Changing a minibinder against a polymorphic toxin type 15 protein

The target is a polymorphic toxin type 15 domain-containing protein from Enterobacterales, and the sequence used here may be just one domain of it. Its binding site is largely helical, with hydrophobic patches set among many arginines and lysines. All structures and changes in binding described here come from computational prediction, not from laboratory measurement.

Target sequence: MDPLGLAGCSTLTVNKPKILSNPNLSDAERKFLEREFRIKQNALSRAAKRGELVWSPSTHDVRISSLQNPYRKAVAERYERMFDKAPDLSKLNADHPVDLIVGGSAAQRLKMLNESINKSVGSSLKNAGRKAGLKAGDKISEIIFI

The starting minibinder, 79 residues long: SKKKKAEKAAKVAMMKELMAEEYQDMLDDGEIEEDDSLEDSVDLVVGVFRSYEGDDEEVKEVLELAKEVLLAEMKEAAQ

Structure prediction before any mutation:
């Protein structure tokens, strides 16, 4: 524990996905999307508390696709084995729960996550880190969603 | 009808086992913690699988029943 923040630790204030405030969502849609967001919120906030987040702004998009496609296929095969029908994965991404831009491992365990939530959180993290003036390698000690 | 009930029960048992595996994985990854509410943790675990269900009523029912079985088993184990 470093109460003085001598390592350059930062609190990152990140906007929640705007879709969660859409008045046209049904109650079922809102509950679903809120749960999708809470998965991301927990993963990111708890990784920050464990000291695992590092601002990593430019290098990660190039390296991630080789694990995501096999994972997506494995999910579909498991579902088909269980229910004898293909799942609808068209609105889902194979997601890194801790985004690469904040230091998540490209090899971390993946989850299928709602595409709108995933893209919104990724964009909001990018915007928040740039607005805060973070430099590559800066630690993020806390993420607060507003 | 007997065959259909047995098939549903098998799917529920299989889904419950997948949920239990996901619970342990999420705990190992630090996405949930042991002192979190059990109901909240199970809700997040089930949410991983609800992303796939769409409007399929069979899948929705299997997921809900598996959730109930898992939660009951975890509460009993905590006694």
């Amino acid at each position: 524990m470093d109460p003085l923040g001598l390592a350059g630790c930062s609190t990152l204030t990140v906007n929640k996905p705007k879709i969660l405030s859409n008045p046209n969502l049904s109650d079922a849609e809102r509950k679903f999307l809120e749960r999708e967001f809470r998965i991301k919120q927990n993963a990111l906030s708890r990784a920050a508390k464990r000291g695992e987040l590092v601002w990593s702004p430019s290098t990660h998009d190039v390296r991630i696709s080789s694990l995501q496609n096999p994972y997506r296929k494995a999910v579909a095969e498991r579902y088909e084995r269980m229910f004898d029908k293909a799942p609808d994965l068209s609105k889902l991404n194979a997601d890194h729960p801790v985004d690469l831009i904040v230091g998540g491992s490209a090899a971390q365990r993946l989850k299928m996550l709602n595409e709108s939530i995933n893209k919104s959180v990724g964009s909001s993290l990018k915007n928040a880190g740039r607005k805060a003036g973070l430099k590559a390698g800066d630690k993020i000690s806390e993420i607060i969603f507003i | 009808s007997k065959k259909k009930k047995a098939e549903k029960a098998a799917k529920v048992a299989m889904m419950k086992e997948l949920m239990a595996e996901e619970y342990q994985d999420m705990l190992d990854d630090g996405e949930i913690e042991e002192d979190d509410s059990l109901e909240d943790s199970v809700d997040l675990v089930v949410g991983v699988f609800r992303s796939y269900e769409g409007d399929d009523e069979e899948v929705k029912e299997v997921l809900e029943l598996a959730k109930e079985v898992l939660l009951a088993e975890m509460k009993e184990a905590a006694q």

At the start, the binder's Lys11, Met14, Met15, Val59 and Val62 gather around the target's Met82 and Phe83. Binder Tyr52 lies against target Val75, Tyr79, Leu92 and Met112, while acidic binder residues pair with target Arg46, Lys85, Arg109 and Lys111. Each design is made from, and compared with, the best one so far, called the parent.

The first design changes Met14 to Gln in the binder's first helix, and the predicted interaction benefits. Methionine rests against target Met82, whereas glutamine only grazes it, so the contacts do not explain the gain. A polar side chain may simply suit the edge of this patch. Gln14 is carried forward.

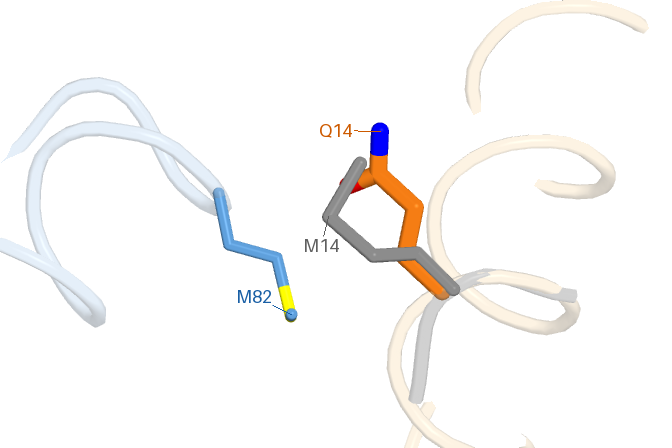
Binder Met14 to Gln beside target Met82, with the old side chain gray, the new one orange and the target residue blue. Dashes in these pictures mark polar contacts in a single prediction; a bond that most other predictions lack is treated as absent in the text.

Carrying Asp29 to Asn, Glu31 to Asp and Tyr52 to Phe, the binder is predicted to interact far more weakly than the parent. At the end of the first helix, neutral Asn29 loses the salt bridge to target Arg109. In the following loop, the shorter Asp31 gives up bridges to target Arg109 and Lys111. In the second helix, Phe52 keeps target Val75 and Tyr79 but loses Leu89, Leu92 and Met112. Lost charge pairing is a plausible cause, though no single change can be blamed.

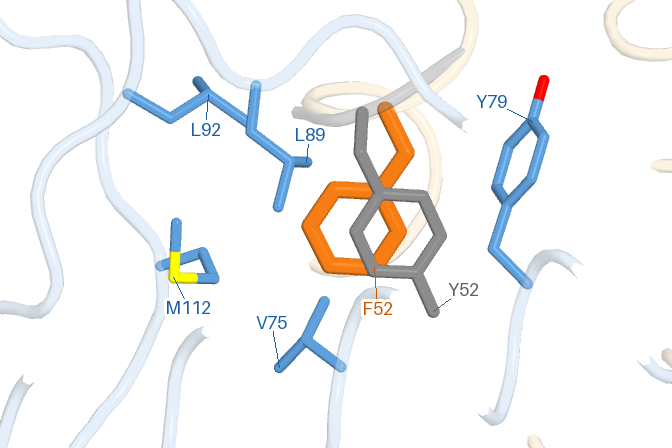
Binder Tyr52 to Phe, with target Val75, Tyr79, Leu89, Leu92 and Met112.

With Leu18 to Lys in the first helix, the design is predicted to underperform the parent by a wide margin. Leucine lies against target Arg78 and Met82. Lysine finds no lasting partner, and the binder sits differently on the target. A positive charge is probably a poor replacement for hydrophobic packing beside an arginine.

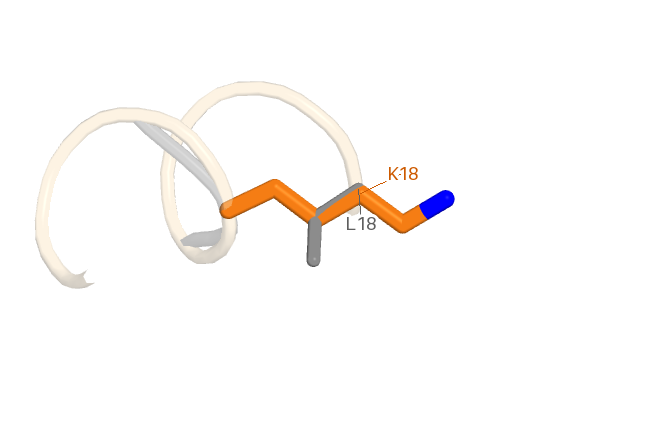
Binder Leu18 to Lys, with the old binder laid onto the new pose.

After Lys11 to Trp, also in the first helix, the binder is expected to hold the target more loosely than the parent does. Both side chains touch target Phe83, and tryptophan adds a hydrogen bond to the backbone of target Met82. These contacts do not account for the loss, a reminder that an extra bond need not improve a design.

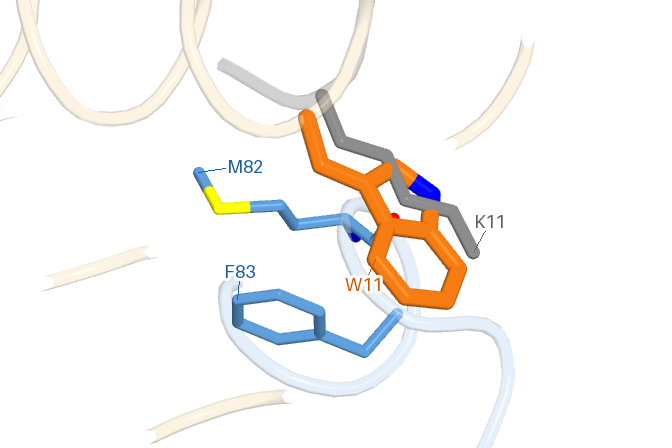
Binder Lys11 to Trp, with target Met82 and Phe83.

When Ile32 changes to Asn in the loop after the first helix, the predicted interaction suffers greatly. Isoleucine only brushes target Arg46, yet the variant cannot be placed on the target with confidence, so its contacts cannot be read. Isoleucine may help shape the loop that presents the binder's Glu31 and Asp36.

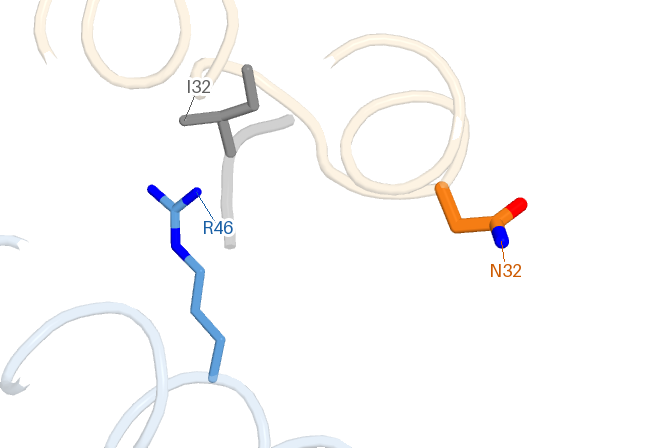
Binder Ile32 to Asn near target Arg46, with the variant laid onto the parent's pose.

Carrying Leu18 to Phe, the binder forms a predicted interaction that roughly matches the parent's. Phenylalanine covers target Arg78 and Met82 as leucine does. Elsewhere, binder Gln14 settles against target Met82 and binder Asp43 pairs with target Arg38, without net benefit. Taken with the lysine result, this suggests that hydrophobic character matters more here than exact shape. The parent keeps leucine.

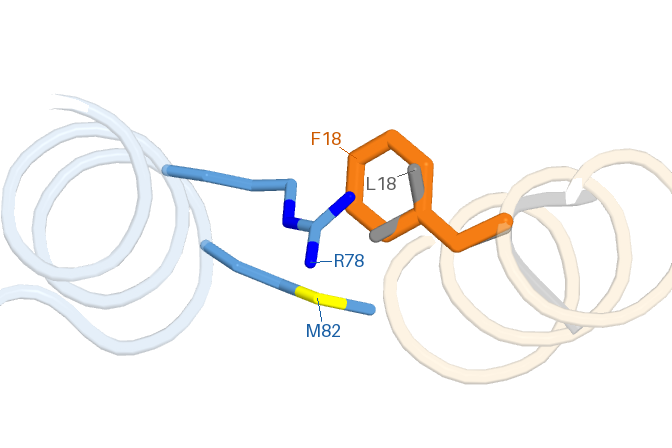
Binder Leu18 to Phe, with target Arg78 and Met82.

The design with Asp36 to Glu, in the loop before the second helix, is predicted to underperform the parent. Either acid forms a salt bridge with target Arg46, but binder Ser51 loses its hydrogen bond to the target's own Glu36. The longer side chain may preserve the bridge at the price of shifting the binder.

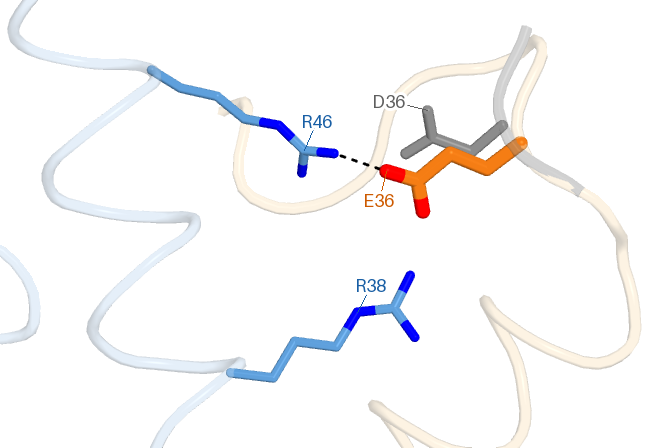
Binder Asp36 to Glu, with target Arg38 and Arg46.

After Asp25 to Asn, Gly47 to Ala and Val69 to Ala, one in each helix, the binder is predicted to hold on more tightly than the parent. Position 25 leans on target Arg109 before and after, and position 69 has no consistent target contact either way. Glycine at 47 hardly reaches the target, whereas alanine's methyl group meets target Arg35 and Ile39. Binder Leu44 also gains contact with that isoleucine, although binder Glu31 loses its bridge to target Arg109. Alanine could both fill a gap and steady the second helix, but its contribution is not isolated. All three changes are carried forward.

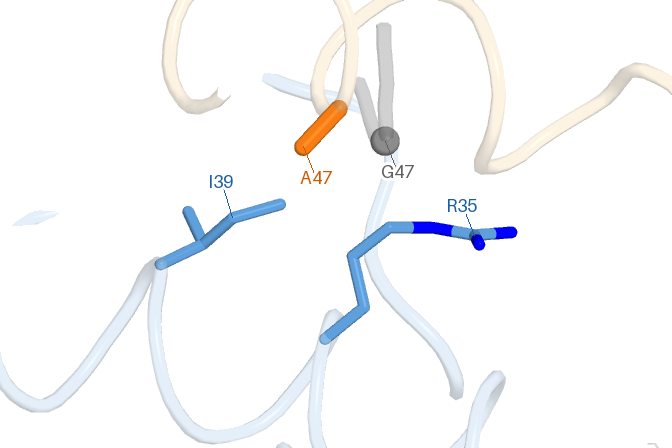
Binder Gly47 to Ala, with target Arg35 and Ile39.

With Lys11 to Leu, Leu18 to Arg and Asp29 to Leu, all in the first helix, the modelled interaction suffers badly. Leu11 keeps contact with target Phe83 and adds Met82. Arg18 retains leucine's partners but brings a positive charge close to target Arg78. Leu29 touches target Arg109 without the former salt bridge, and its backbone hydrogen bond to target Arg50 disappears. Repulsion at position 18 would agree with the earlier lysine result, though the other changes may share responsibility.

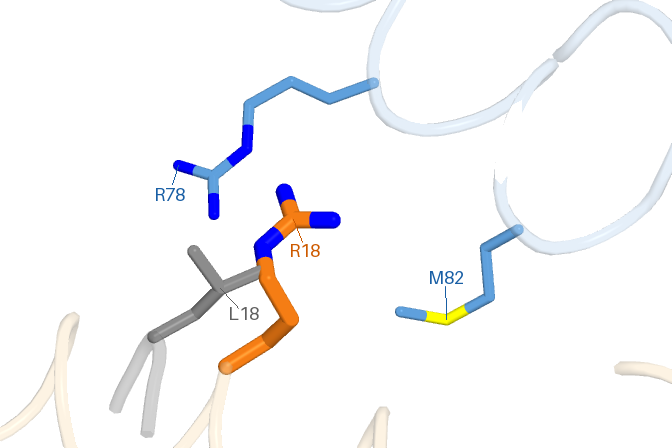
Binder Leu18 to Arg, with target Arg78 and Met82.

Carrying Leu44 to Ala in the second helix, the binder forms a weaker predicted interaction than the parent. Leucine reaches target Ile39 and Asn42, while alanine makes no dependable contact. A methyl group appears too short to span the distance between the helices here.

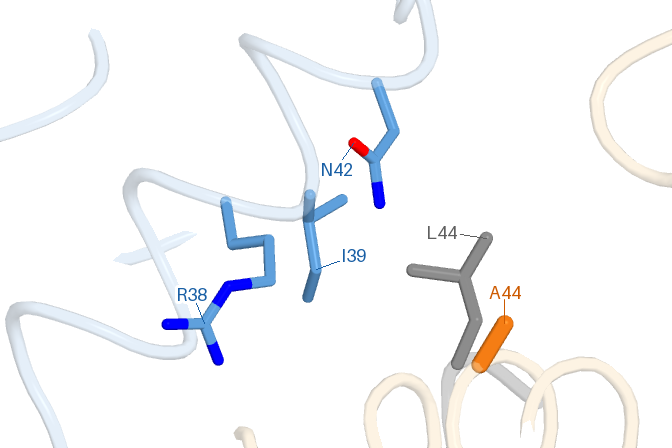
Binder Leu44 to Ala, with target Arg38, Ile39 and Asn42.

Changing Glu58 to Asp in the third helix gives a design predicted to stand about level with the parent. The shorter acid loses its salt bridge to target Lys85. Among other shifts, binder Glu22 pairs with target Lys111, and binder Met26 meets target Ile39 and Lys111. The lost bridge may be dispensable, or these gains may offset it. Glu58 stays.

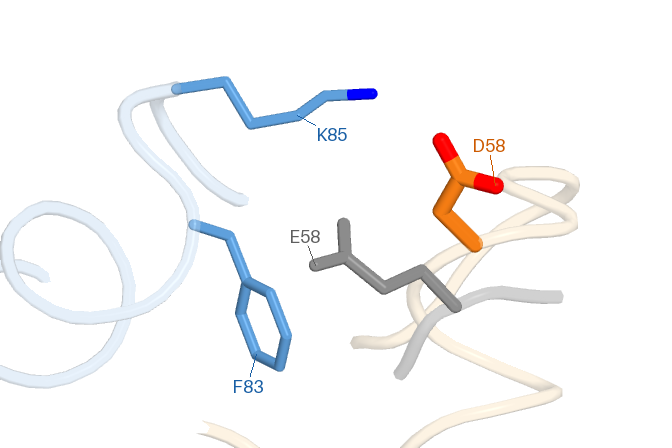
Binder Glu58 to Asp, with target Phe83 and Lys85.

After Lys11 to Glu, the binder is expected to hold on far more loosely than the parent. Lysine lies along target Phe83, but glutamate keeps no stable contact, and the binder's Leu44, Ala47 and Tyr52 all lose some packing. Lysine's long hydrocarbon stem and positive tip probably suit an aromatic ring better than a carboxylate does, even within a generally basic site.

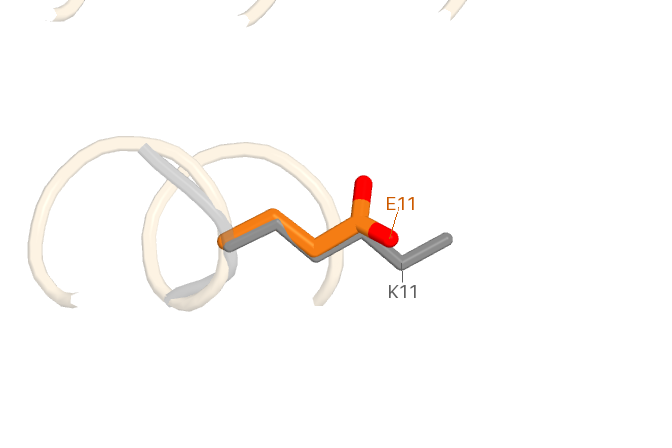
Binder Lys11 to Glu, with the old binder laid onto the new pose.

When Glu53 changes to Ala in the second helix, the predicted interaction benefits. Glutamate forms a salt bridge with target Arg35, whereas alanine merely skims target Tyr79. The binder's Gln14, Glu22 and Met26 gain contacts with target Met82, Lys111 and Ile39, respectively, while backbone hydrogen bonds to target Arg50 are lost. Removing the bridge may let the binder settle better, but similar shifts accompany Glu58 to Asp without a gain, so the explanation is incomplete. Ala53 is carried forward.

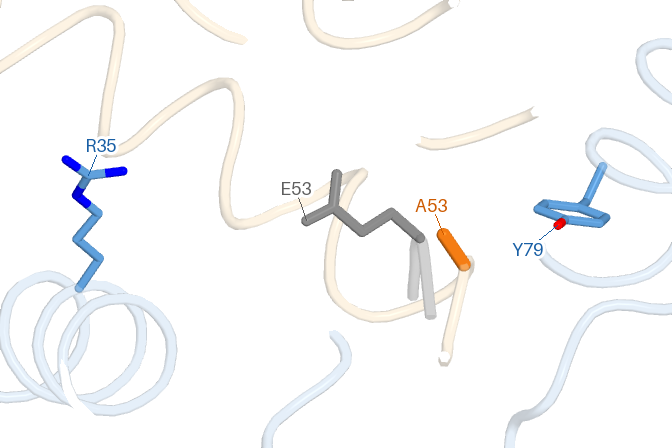
Binder Glu53 to Ala, with target Arg35 and Tyr79.

Carrying Leu44 to Lys, the binder has a much weaker computed interaction than the parent. In this parent, leucine nestles against target Arg35, Arg38 and Ile39. Lysine makes only glancing contact with that Arg35, and binder Glu31 loses its backbone hydrogen bond to target Asn42. The likely lesson is that arginine stems offer a packing surface while their charged tips repel lysine.

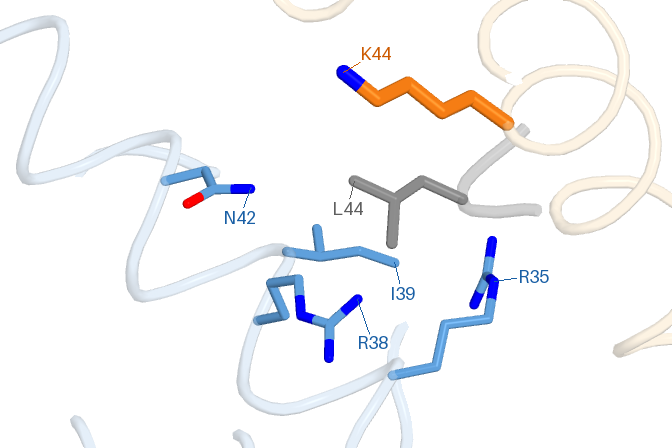
Binder Leu44 to Lys, with target Arg35, Arg38, Ile39 and Asn42.

With Leu44 to Met, the design is predicted to fall short of the parent. Methionine retains target Arg38 and Ile39 but loses Arg35. As with alanine, the penalty is smaller than with lysine, suggesting that the position prefers a nonpolar side chain and fits leucine's branched shape best among those tried.

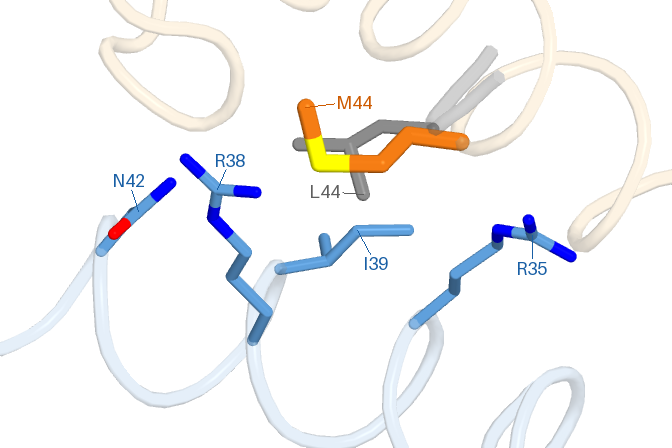
Binder Leu44 to Met, with target Arg35, Arg38, Ile39 and Asn42.

After Tyr52 to Glu, the binder is predicted to hold on about as tightly as the parent. Glutamate keeps target Val75 and Tyr79 but gives up Leu89, Leu92, Met112 and a backbone hydrogen bond with Asp88. In exchange it forms a salt bridge with target Arg78, which binder Phe49 now also touches. Charge pairing may compensate for the lost packing. The parent retains Tyr52.

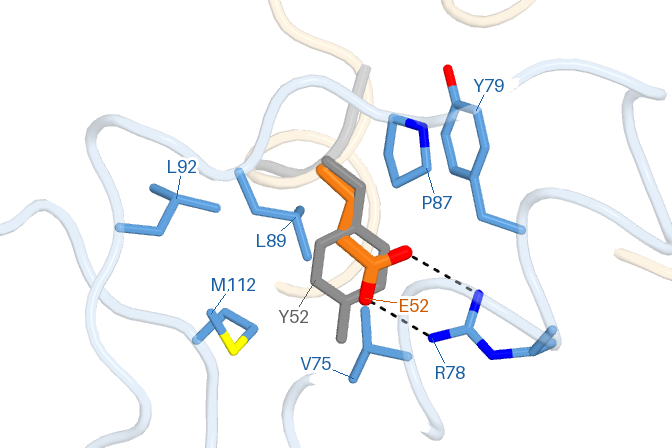
Binder Tyr52 to Glu, with target Val75, Arg78, Tyr79, Pro87, Leu89, Leu92 and Met112.

The best design overall combines Met14 to Gln, Asp25 to Asn, Gly47 to Ala, Glu53 to Ala and Val69 to Ala. It is predicted to bind far better than the starting design, and its interface is modelled with confidence.

Final sequence: SKKKKAEKAAKVAQMKELMAEEYQNMLDDGEIEEDDSLEDSVDLVVAVFRSYAGDDEEVKEVLELAKEALLAEMKEAAQ

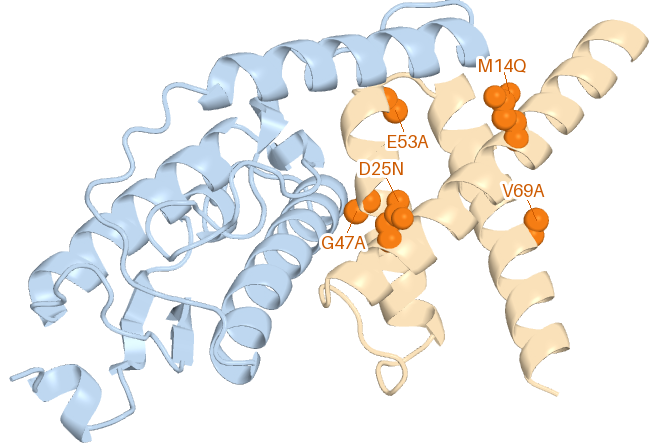
The final complex, with the target pale blue, the binder pale orange and side chains that differ from the start as orange spheres.

The predictions favor a binder that covers two hydrophobic patches and places acids against the surrounding positive charges. Around target Arg78, Met82 and Phe83, they favor lysine at binder position 11, glutamine at 14 and leucine or phenylalanine at 18, alongside the binder's untested Met15, Val59 and Val62. Along the target helix bearing Arg35 and Ile39, they favor leucine at binder position 44, with alanine at 47 supported only as part of a group. Binder position 53 does better with alanine than glutamate, position 52 accepts tyrosine or glutamate, and position 58 takes either acid.

The predictions also favor keeping the binder's Ile32 and Asp36 near target Arg46 and, on evidence from combined changes, its Asp29 and Glu31 facing target Arg109 and Lys111. They argue against shrinking binder position 44 or putting tryptophan at 11, and most strongly against a positive charge at 18 or 44, glutamate at 11 and asparagine at 32.